Student: The target is an Asp23/Gls24 family envelope stress response protein from Corynebacterium.

Target sequence: MSDSVESPTTRFELDAPAAHRIVEAVLGTQGVAKLHAGSFGEVSLLYPGQRIAGLKRPNPRDDRHLEVHIVFDMAEQVPVKDVAEGARAAALEACSELSRVDVVVADAISSALDTNKE

Starting nanobody, numbered sequentially like the target: QVQLVESGGGSVQAGGSLRLSCAASGSISDFASMGWFRQAPGKEREGVAALLEFVGKTYYADSVKGRFTVSLDNAKNTVYLQMNSLKPEDTALYYCAAALRYRPNQLDPSNYNYWGQGTQVTVSA

Here is the predicted structure of the unmutated complex.
Amino acid sequence: MSDSVESPTTRFELDAPAAHRIVEAVLGTQGVAKLHAGSFGEVSLLYPGQRIAGLKRPNPRDDRHLEVHIVFDMAEQVPVKDVAEGARAAALEACSELSRVDVVVADAISSALDTNKE
Amino acid sequence: QVQLVESGGGSVQAGGSLRLSCAASGSISDFASMGWFRQAPGKEREGVAALLEFVGKTYYADSVKGRFTVSLDNAKNTVYLQMNSLKPEDTALYYCAAALRYRPNQLDPSNYNYWGQGTQVTVSA
């Protein structure tokens, strides 16, 4: 079988624009309230001049494997595992170069509990 | 529960600057976003600027882009709105608001759960 190694110009590196597309897709998932930066802010991707909280590469040498930390919104009444699966699928769809996305449900809130809107 | 208190409003001549502050009683990291809104007499409340806390992404109304800057100081648990090159049409009651969860339209007032009582900004010609 011929060597099908792609040229260097098709090599995938998870850049800031792709990370932002992934964030937007995950945030658009039903039941996701926001991303979670970890207890000490340790869950993040760092780019020149910006930090994207809630995304992590478990292996820094593998740009195709991403870990996504989310906060679950209980008010939407979607089972938490369906929320996690939706977030995983949304990330994969937003960036087809990813081969694996793991979702950590780091916390929960209820958007229906606090209303002081006038 | 959550309280937001704006300060820094006042009167200024056109071309001047003001910095608004919004102090939150709870940790700002507990919110998905913080926003600044304004309402002029006889007009609907409109979004001015917003900040999506966990990525630091900012959003601005077209009428204020390049003149206003929203920022966050986590240590002081305070959100700022730096307003430069002020115009008479910026005259309004300015509100700070916080959202518990992300929604796509960051400048839409209906997406915000908590509101301050507002601080007046008056810009004379």

All structures and effects on binding here are computed, not measured.

The first variant is Phe31Leu/Tyr102Val. Binder Phe31 grazes target Lys34, while Tyr102 rests against target Leu27 and shares a backbone hydrogen bond with Ala33. What does the pair do to affinity?

Tutor: It sharply reduces predicted affinity, so the starting nanobody remains the working design. No reliable bound structure emerges. Losing the ring against target Leu27 may matter, but either mutation could be responsible.

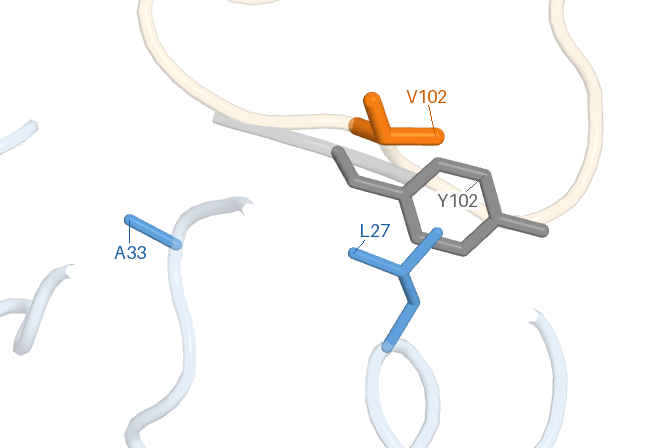
Tyr102Val laid onto the earlier design's pose near target Leu27 and Ala33, with the old side chain gray, the new one orange and target residues blue. These views use one predicted model apiece and draw its polar contacts as dashes; the text goes by what most predictions agree on, which may be fewer bonds.

Student: Binder Phe54 contacts target Val23, Leu27 and Leu35, and pairs backbones with Ala53. True or false: Phe54Asp would impair recognition.

Tutor: False; predicted recognition improves, and this becomes the working design. Asp54 keeps the backbone pairing and Leu35 contact, adding a salt bridge to target Lys34 and a hydrogen bond to Leu35's backbone. Binder Leu52 now meets target Leu27. The polar bonds probably more than repay the lost ring.

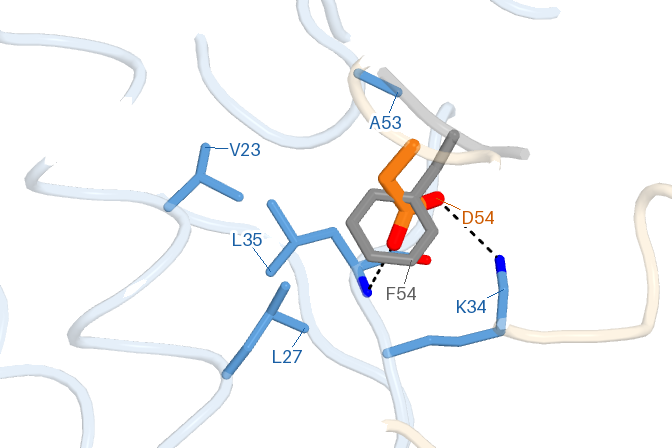
Phe54Asp with target Val23, Leu27, Lys34, Leu35 and Ala53.

Student: Asp54Trp/Leu100Lys replaces that aspartate and a leucine touching target Ser111. Stronger binder, weaker binder or no change?

Tutor: A much weaker binder in the prediction, with no dependable placement. Tryptophan cannot form the salt bridge, but neither mutation can be singled out.

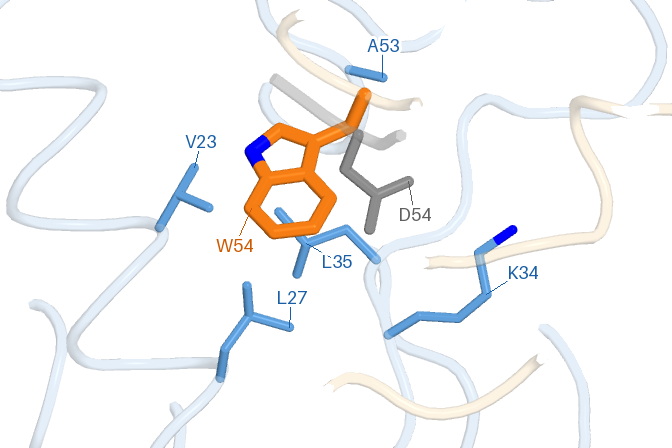
Asp54Trp with target Val23, Leu27, Lys34, Leu35 and Ala53.

Student: Leu100Lys/Arg101Lys changes the same leucine and its neighbor. Binder Arg101 forms salt bridges with target Asp73 and Glu76, touches Ala33 and Ser111, and hydrogen-bonds to Val32's backbone. Can this variant out-bind the working design?

Tutor: Yes, it is predicted to, and both mutations carry forward. Lys101 loses the Val32 bond but keeps both salt bridges, while Lys100 meets target Asp114 and bonds to it through the backbone. Binder Glu53 gains a bridge to target Lys34, binder Arg103 loses one to target Glu76, and binder Asn113 shifts its packing from target Thr115 to Asp114. Lysines plausibly suit these acidic surroundings, though the credit is shared.

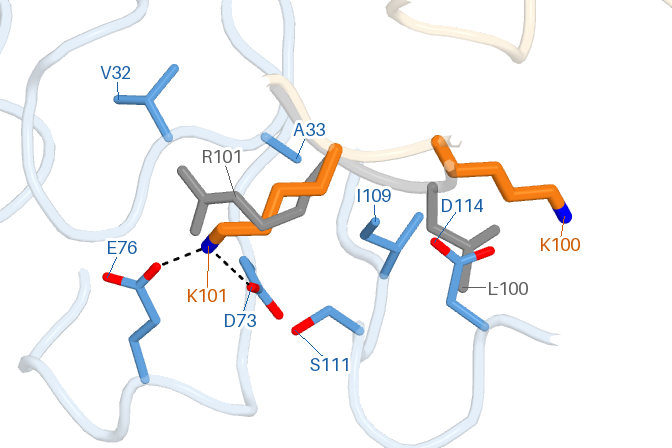
Leu100Lys/Arg101Lys with target residues including Asp73, Glu76, Ser111 and Asp114.

Student: Binder Asp30 only brushes target Lys34. What does Asp30Asn do to affinity?

Tutor: It leaves predicted affinity about the same, and Asp30 stays. Asparagine is equally peripheral, so the charge seems to contribute little.

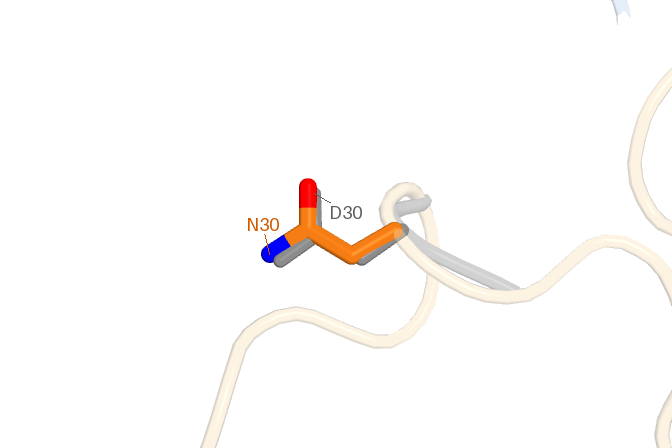
Asp30Asn, with no target residue close enough to draw.

Student: Binder Ala32 lies against target Lys34, the salt-bridge partner of binder Asp54. Suppose I say Ala32Phe/Asp54Arg would impair recognition. True?

Tutor: True, modelled recognition suffers badly, and no credible complex emerges. Crowding and charge repulsion near Lys34 are both possible causes.

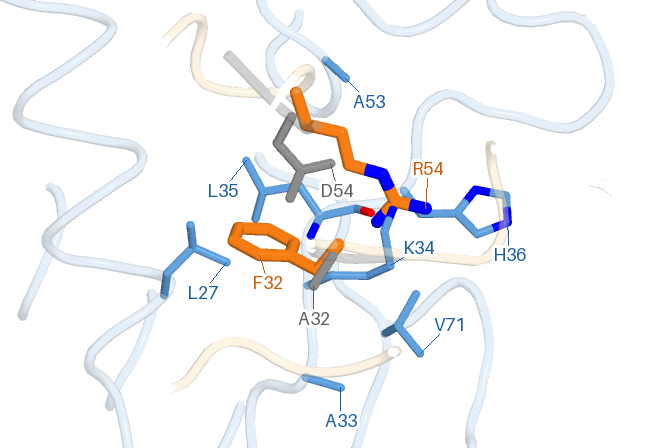
Ala32Phe/Asp54Arg laid onto the earlier design's pose, near target residues including Lys34, Leu35 and Ala53.

Student: Tyr102Ile replaces the ring resting on target Leu27. Is that stronger, weaker or unchanged?

Tutor: Far weaker, by prediction, with no trustworthy pose. Isoleucine is hydrophobic too, so shape probably matters: a chain that branches near the backbone may substitute poorly for a flat ring.

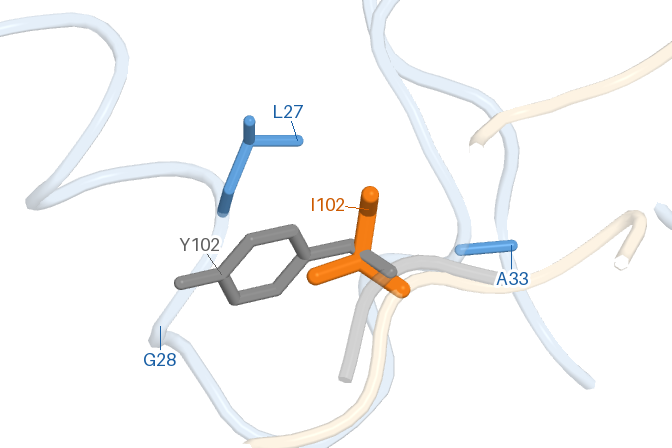
Tyr102Ile with target Leu27, Gly28 and Ala33.

Student: Can Asp54Arg alone, replacing the acid paired with target Lys34, out-bind the working design?

Tutor: No, it is predicted to fall far short, again without a reliable pose. So arginine is damaging even without Ala32Phe, perhaps because it puts a long, positive side chain near that lysine.

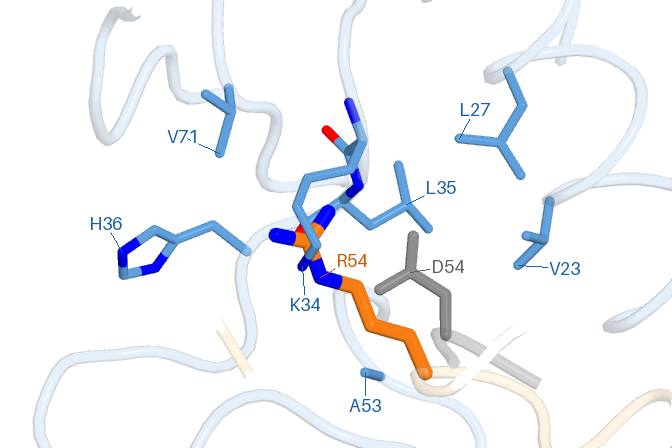
Asp54Arg laid onto the earlier design's pose, near target residues including Val23, Lys34 and Leu35.

Student: Binder Phe31 grazes target Lys34, binder Lys57 forms a salt bridge with target Glu24, and binder Ala99 skims target Asp114. How does Phe31Pro/Lys57Arg/Ala99Gln affect affinity?

Tutor: It greatly reduces computed affinity. Arg57 keeps the bridge and reaches target His20, Pro31 stays marginal, and Gln99 makes no lasting contact. Target Lys34 gains a bridge to binder Asp30 but loses its bonds to binder Ser29 and Glu53, and binder Asn113 leaves target Asp114. Proline may distort the CDR1 loop, though its effect is not isolated.

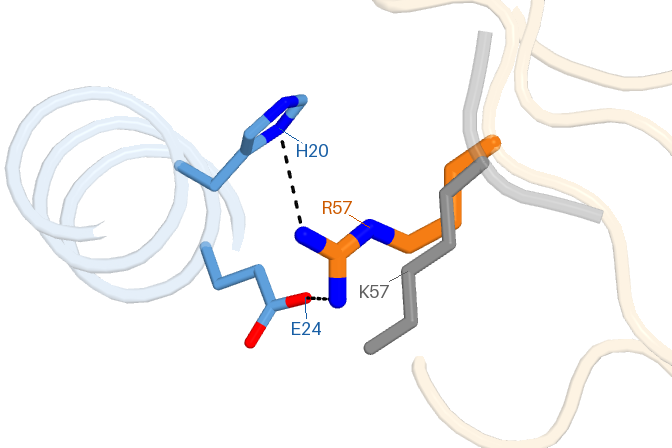
Lys57Arg with target His20 and Glu24.

Student: Phe31Asp changes only that ring at the edge of target Lys34. Is it true that it would impair recognition?

Tutor: True, and severely, in the prediction. Asp31 still hardly reaches Lys34, yet binder Leu52, Glu53 and Asn113 lose their links to target Leu27, Lys34 and Asn116, respectively. Phe31 may therefore support the binder's own loop structure.

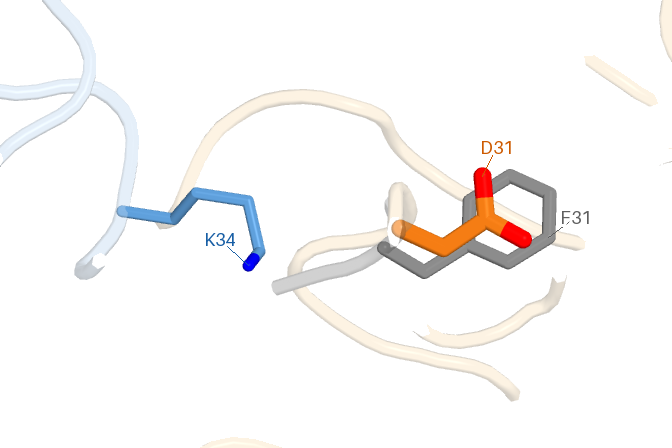
Phe31Asp with target Lys34.

Student: Next is Ser29Leu/Asp54Trp/Val55Asp. Ser29 makes a backbone hydrogen bond to target Lys34, Asp54 engages target Lys34, Leu35 and Ala53, and Val55 touches target His20 and Val23. Stronger, weaker or no change?

Tutor: Stronger, as modelled, and it becomes the working design. Leu29 keeps the bond and adds contact with target Phe40. Trp54 retains the Ala53 pairing and spreads over target His20, Val23, Glu24, Leu27 and Ile52, while Asp55 just brushes target His20 and Arg51. Binder Leu52, Lys57 and Lys101 lose contact with target Leu27, Glu24 and Ser111, respectively. The new hydrophobic packing may outweigh those losses. Asp54Trp also appears in an earlier, much poorer variant, so its companions seem to matter.

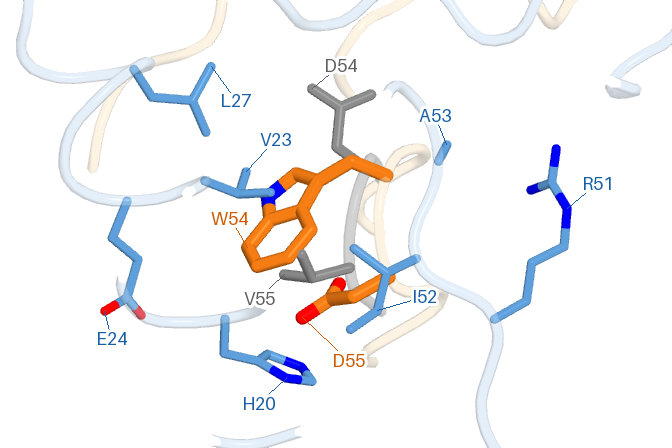
Asp54Trp/Val55Asp with target residues including His20, Val23, Leu27 and Ile52.

Student: Binder Asn105 has no consistent target contact. Can Asn105Gln out-bind the working design?

Tutor: No, the prediction is roughly a tie, so Asn105 stays. Glutamine finds no partner either, which probably explains it.

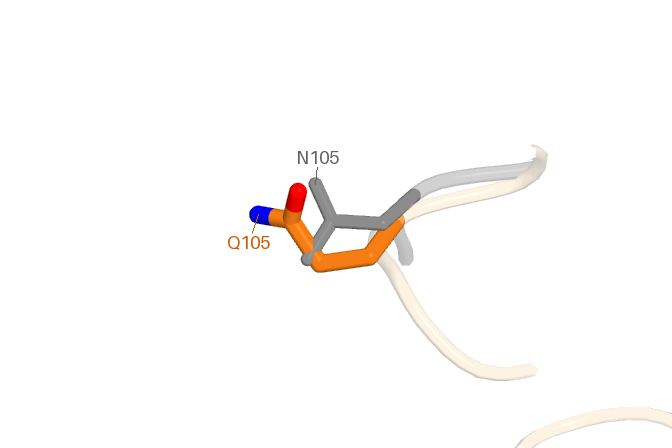
Asn105Gln, with no target residue near enough to show.

Student: Binder Ala32 touches target Lys34, and binder Lys100 touches target Ile109 and Asp114. Binder Tyr114 hydrogen-bonds to target Asp114 and lies along Thr115 and Asn116. What does Ala32Pro/Lys100Leu/Tyr114Thr do to affinity?

Tutor: Expected affinity drops steeply, and the binder has no convincing placement. Proline could strain CDR1, or the other mutations could loosen the hold around target Asp114; the causes cannot be separated.

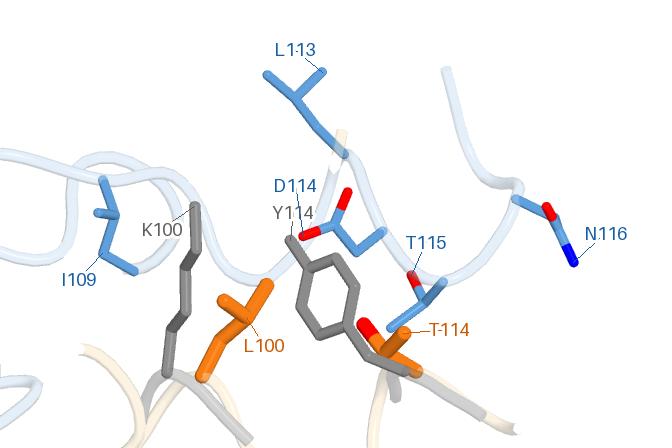
Lys100Leu/Tyr114Thr with target Ile109, Leu113, Asp114, Thr115 and Asn116.

Student: Binder Trp54 covers target Ile52 and the helix face from His20 to Leu27. Trp54Val would impair recognition: true?

Tutor: Not true; predicted recognition improves, and valine joins the working design. It nestles against target Val23, Leu35 and Ala53, keeping the backbone pairing, and binder Asp55 gains a hydrogen bond to target His20. The smaller side chain may fit closer to the target's strands and give its neighbor room.

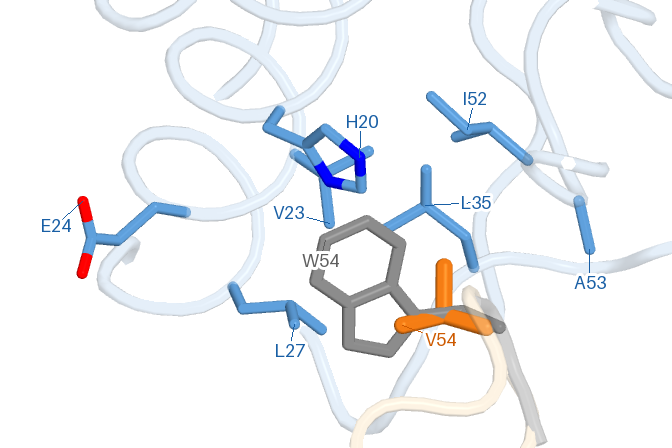
Trp54Val with target residues including His20, Val23, Leu35 and Ala53.

Student: Glu53Asp/Val54Phe/Lys101Arg replaces that valine, the glutamate paired with target Lys34, and the lysine paired with target Asp73 and Glu76. Which bin: stronger, weaker or unchanged?

Tutor: Much weaker, by prediction. Those salt bridges all survive, and Phe54 touches target Val23 and Leu27, keeping the backbone pairing but losing Leu35. The contacts do not readily explain so large a drop.

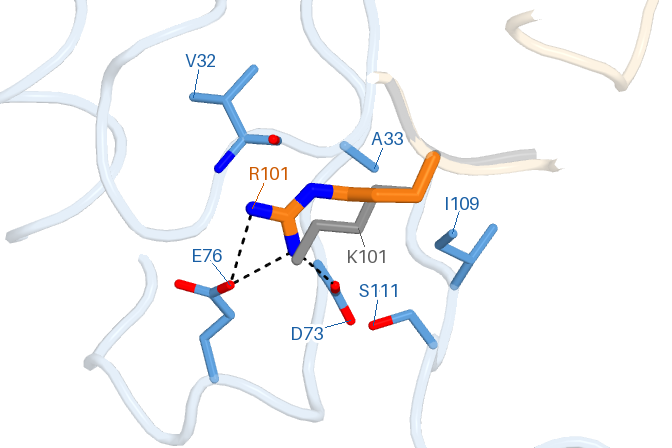
Lys101Arg with target residues including Ala33, Asp73, Glu76 and Ser111.

Student: Tyr102Phe removes the hydroxyl from the residue contacting target Leu27 and Ala33. Can it out-bind the working design?

Tutor: No, predicted binding is about level, and tyrosine stays. Phe102 preserves both interactions, suggesting that the ring matters and the hydroxyl is dispensable.

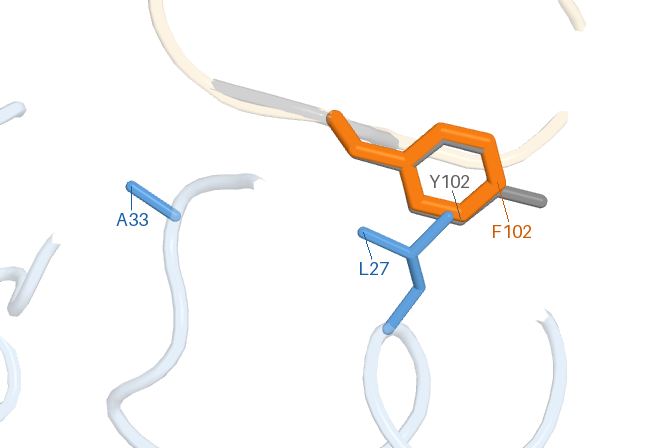
Tyr102Phe with target Leu27 and Ala33.

Student: Which design is best overall?

Tutor: The one carrying Ser29Leu/Phe54Val/Val55Asp/Leu100Lys/Arg101Lys. It is predicted to bind far better than the starting nanobody, with a confidently modelled interface.

Final sequence: QVQLVESGGGSVQAGGSLRLSCAASGSILDFASMGWFRQAPGKEREGVAALLEVDGKTYYADSVKGRFTVSLDNAKNTVYLQMNSLKPEDTALYYCAAAKKYRPNQLDPSNYNYWGQGTQVTVSA

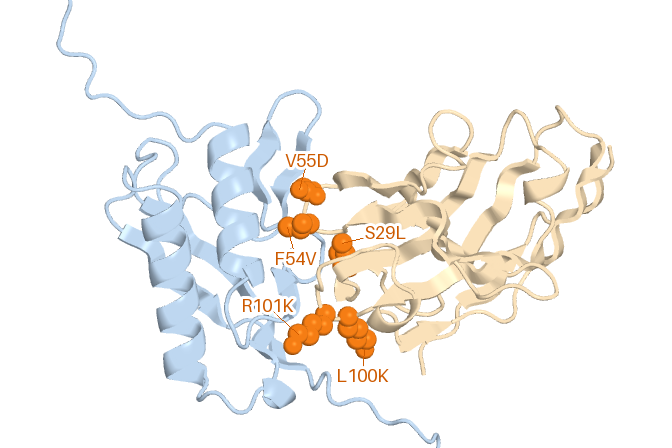
The final complex, with the target pale blue, the binder pale orange and side chains that differ from the start as orange spheres.

Student: What does this target want from a binder?

Tutor: The predictions favor backbone pairing from binder positions 54 and 102 to target Ala53 and Ala33, with a compact valine at 54 and an aromatic ring at 102 against target Leu27. Aspartate or tryptophan can also serve at 54 in some settings.

Around those anchors, the favored design matches charges: binder Glu53 with target Lys34, and binder Lys101 with target Asp73 and Glu76. It also sets a small Ala32 against target Lys34, Leu29 on target Phe40 and Asp55 by target His20, although none of these surrounding choices is tested alone.

The predictions argue against arginine at binder position 54, isoleucine and possibly valine at 102, and aspartate in place of Phe31, a residue that seems important despite scarcely meeting the target.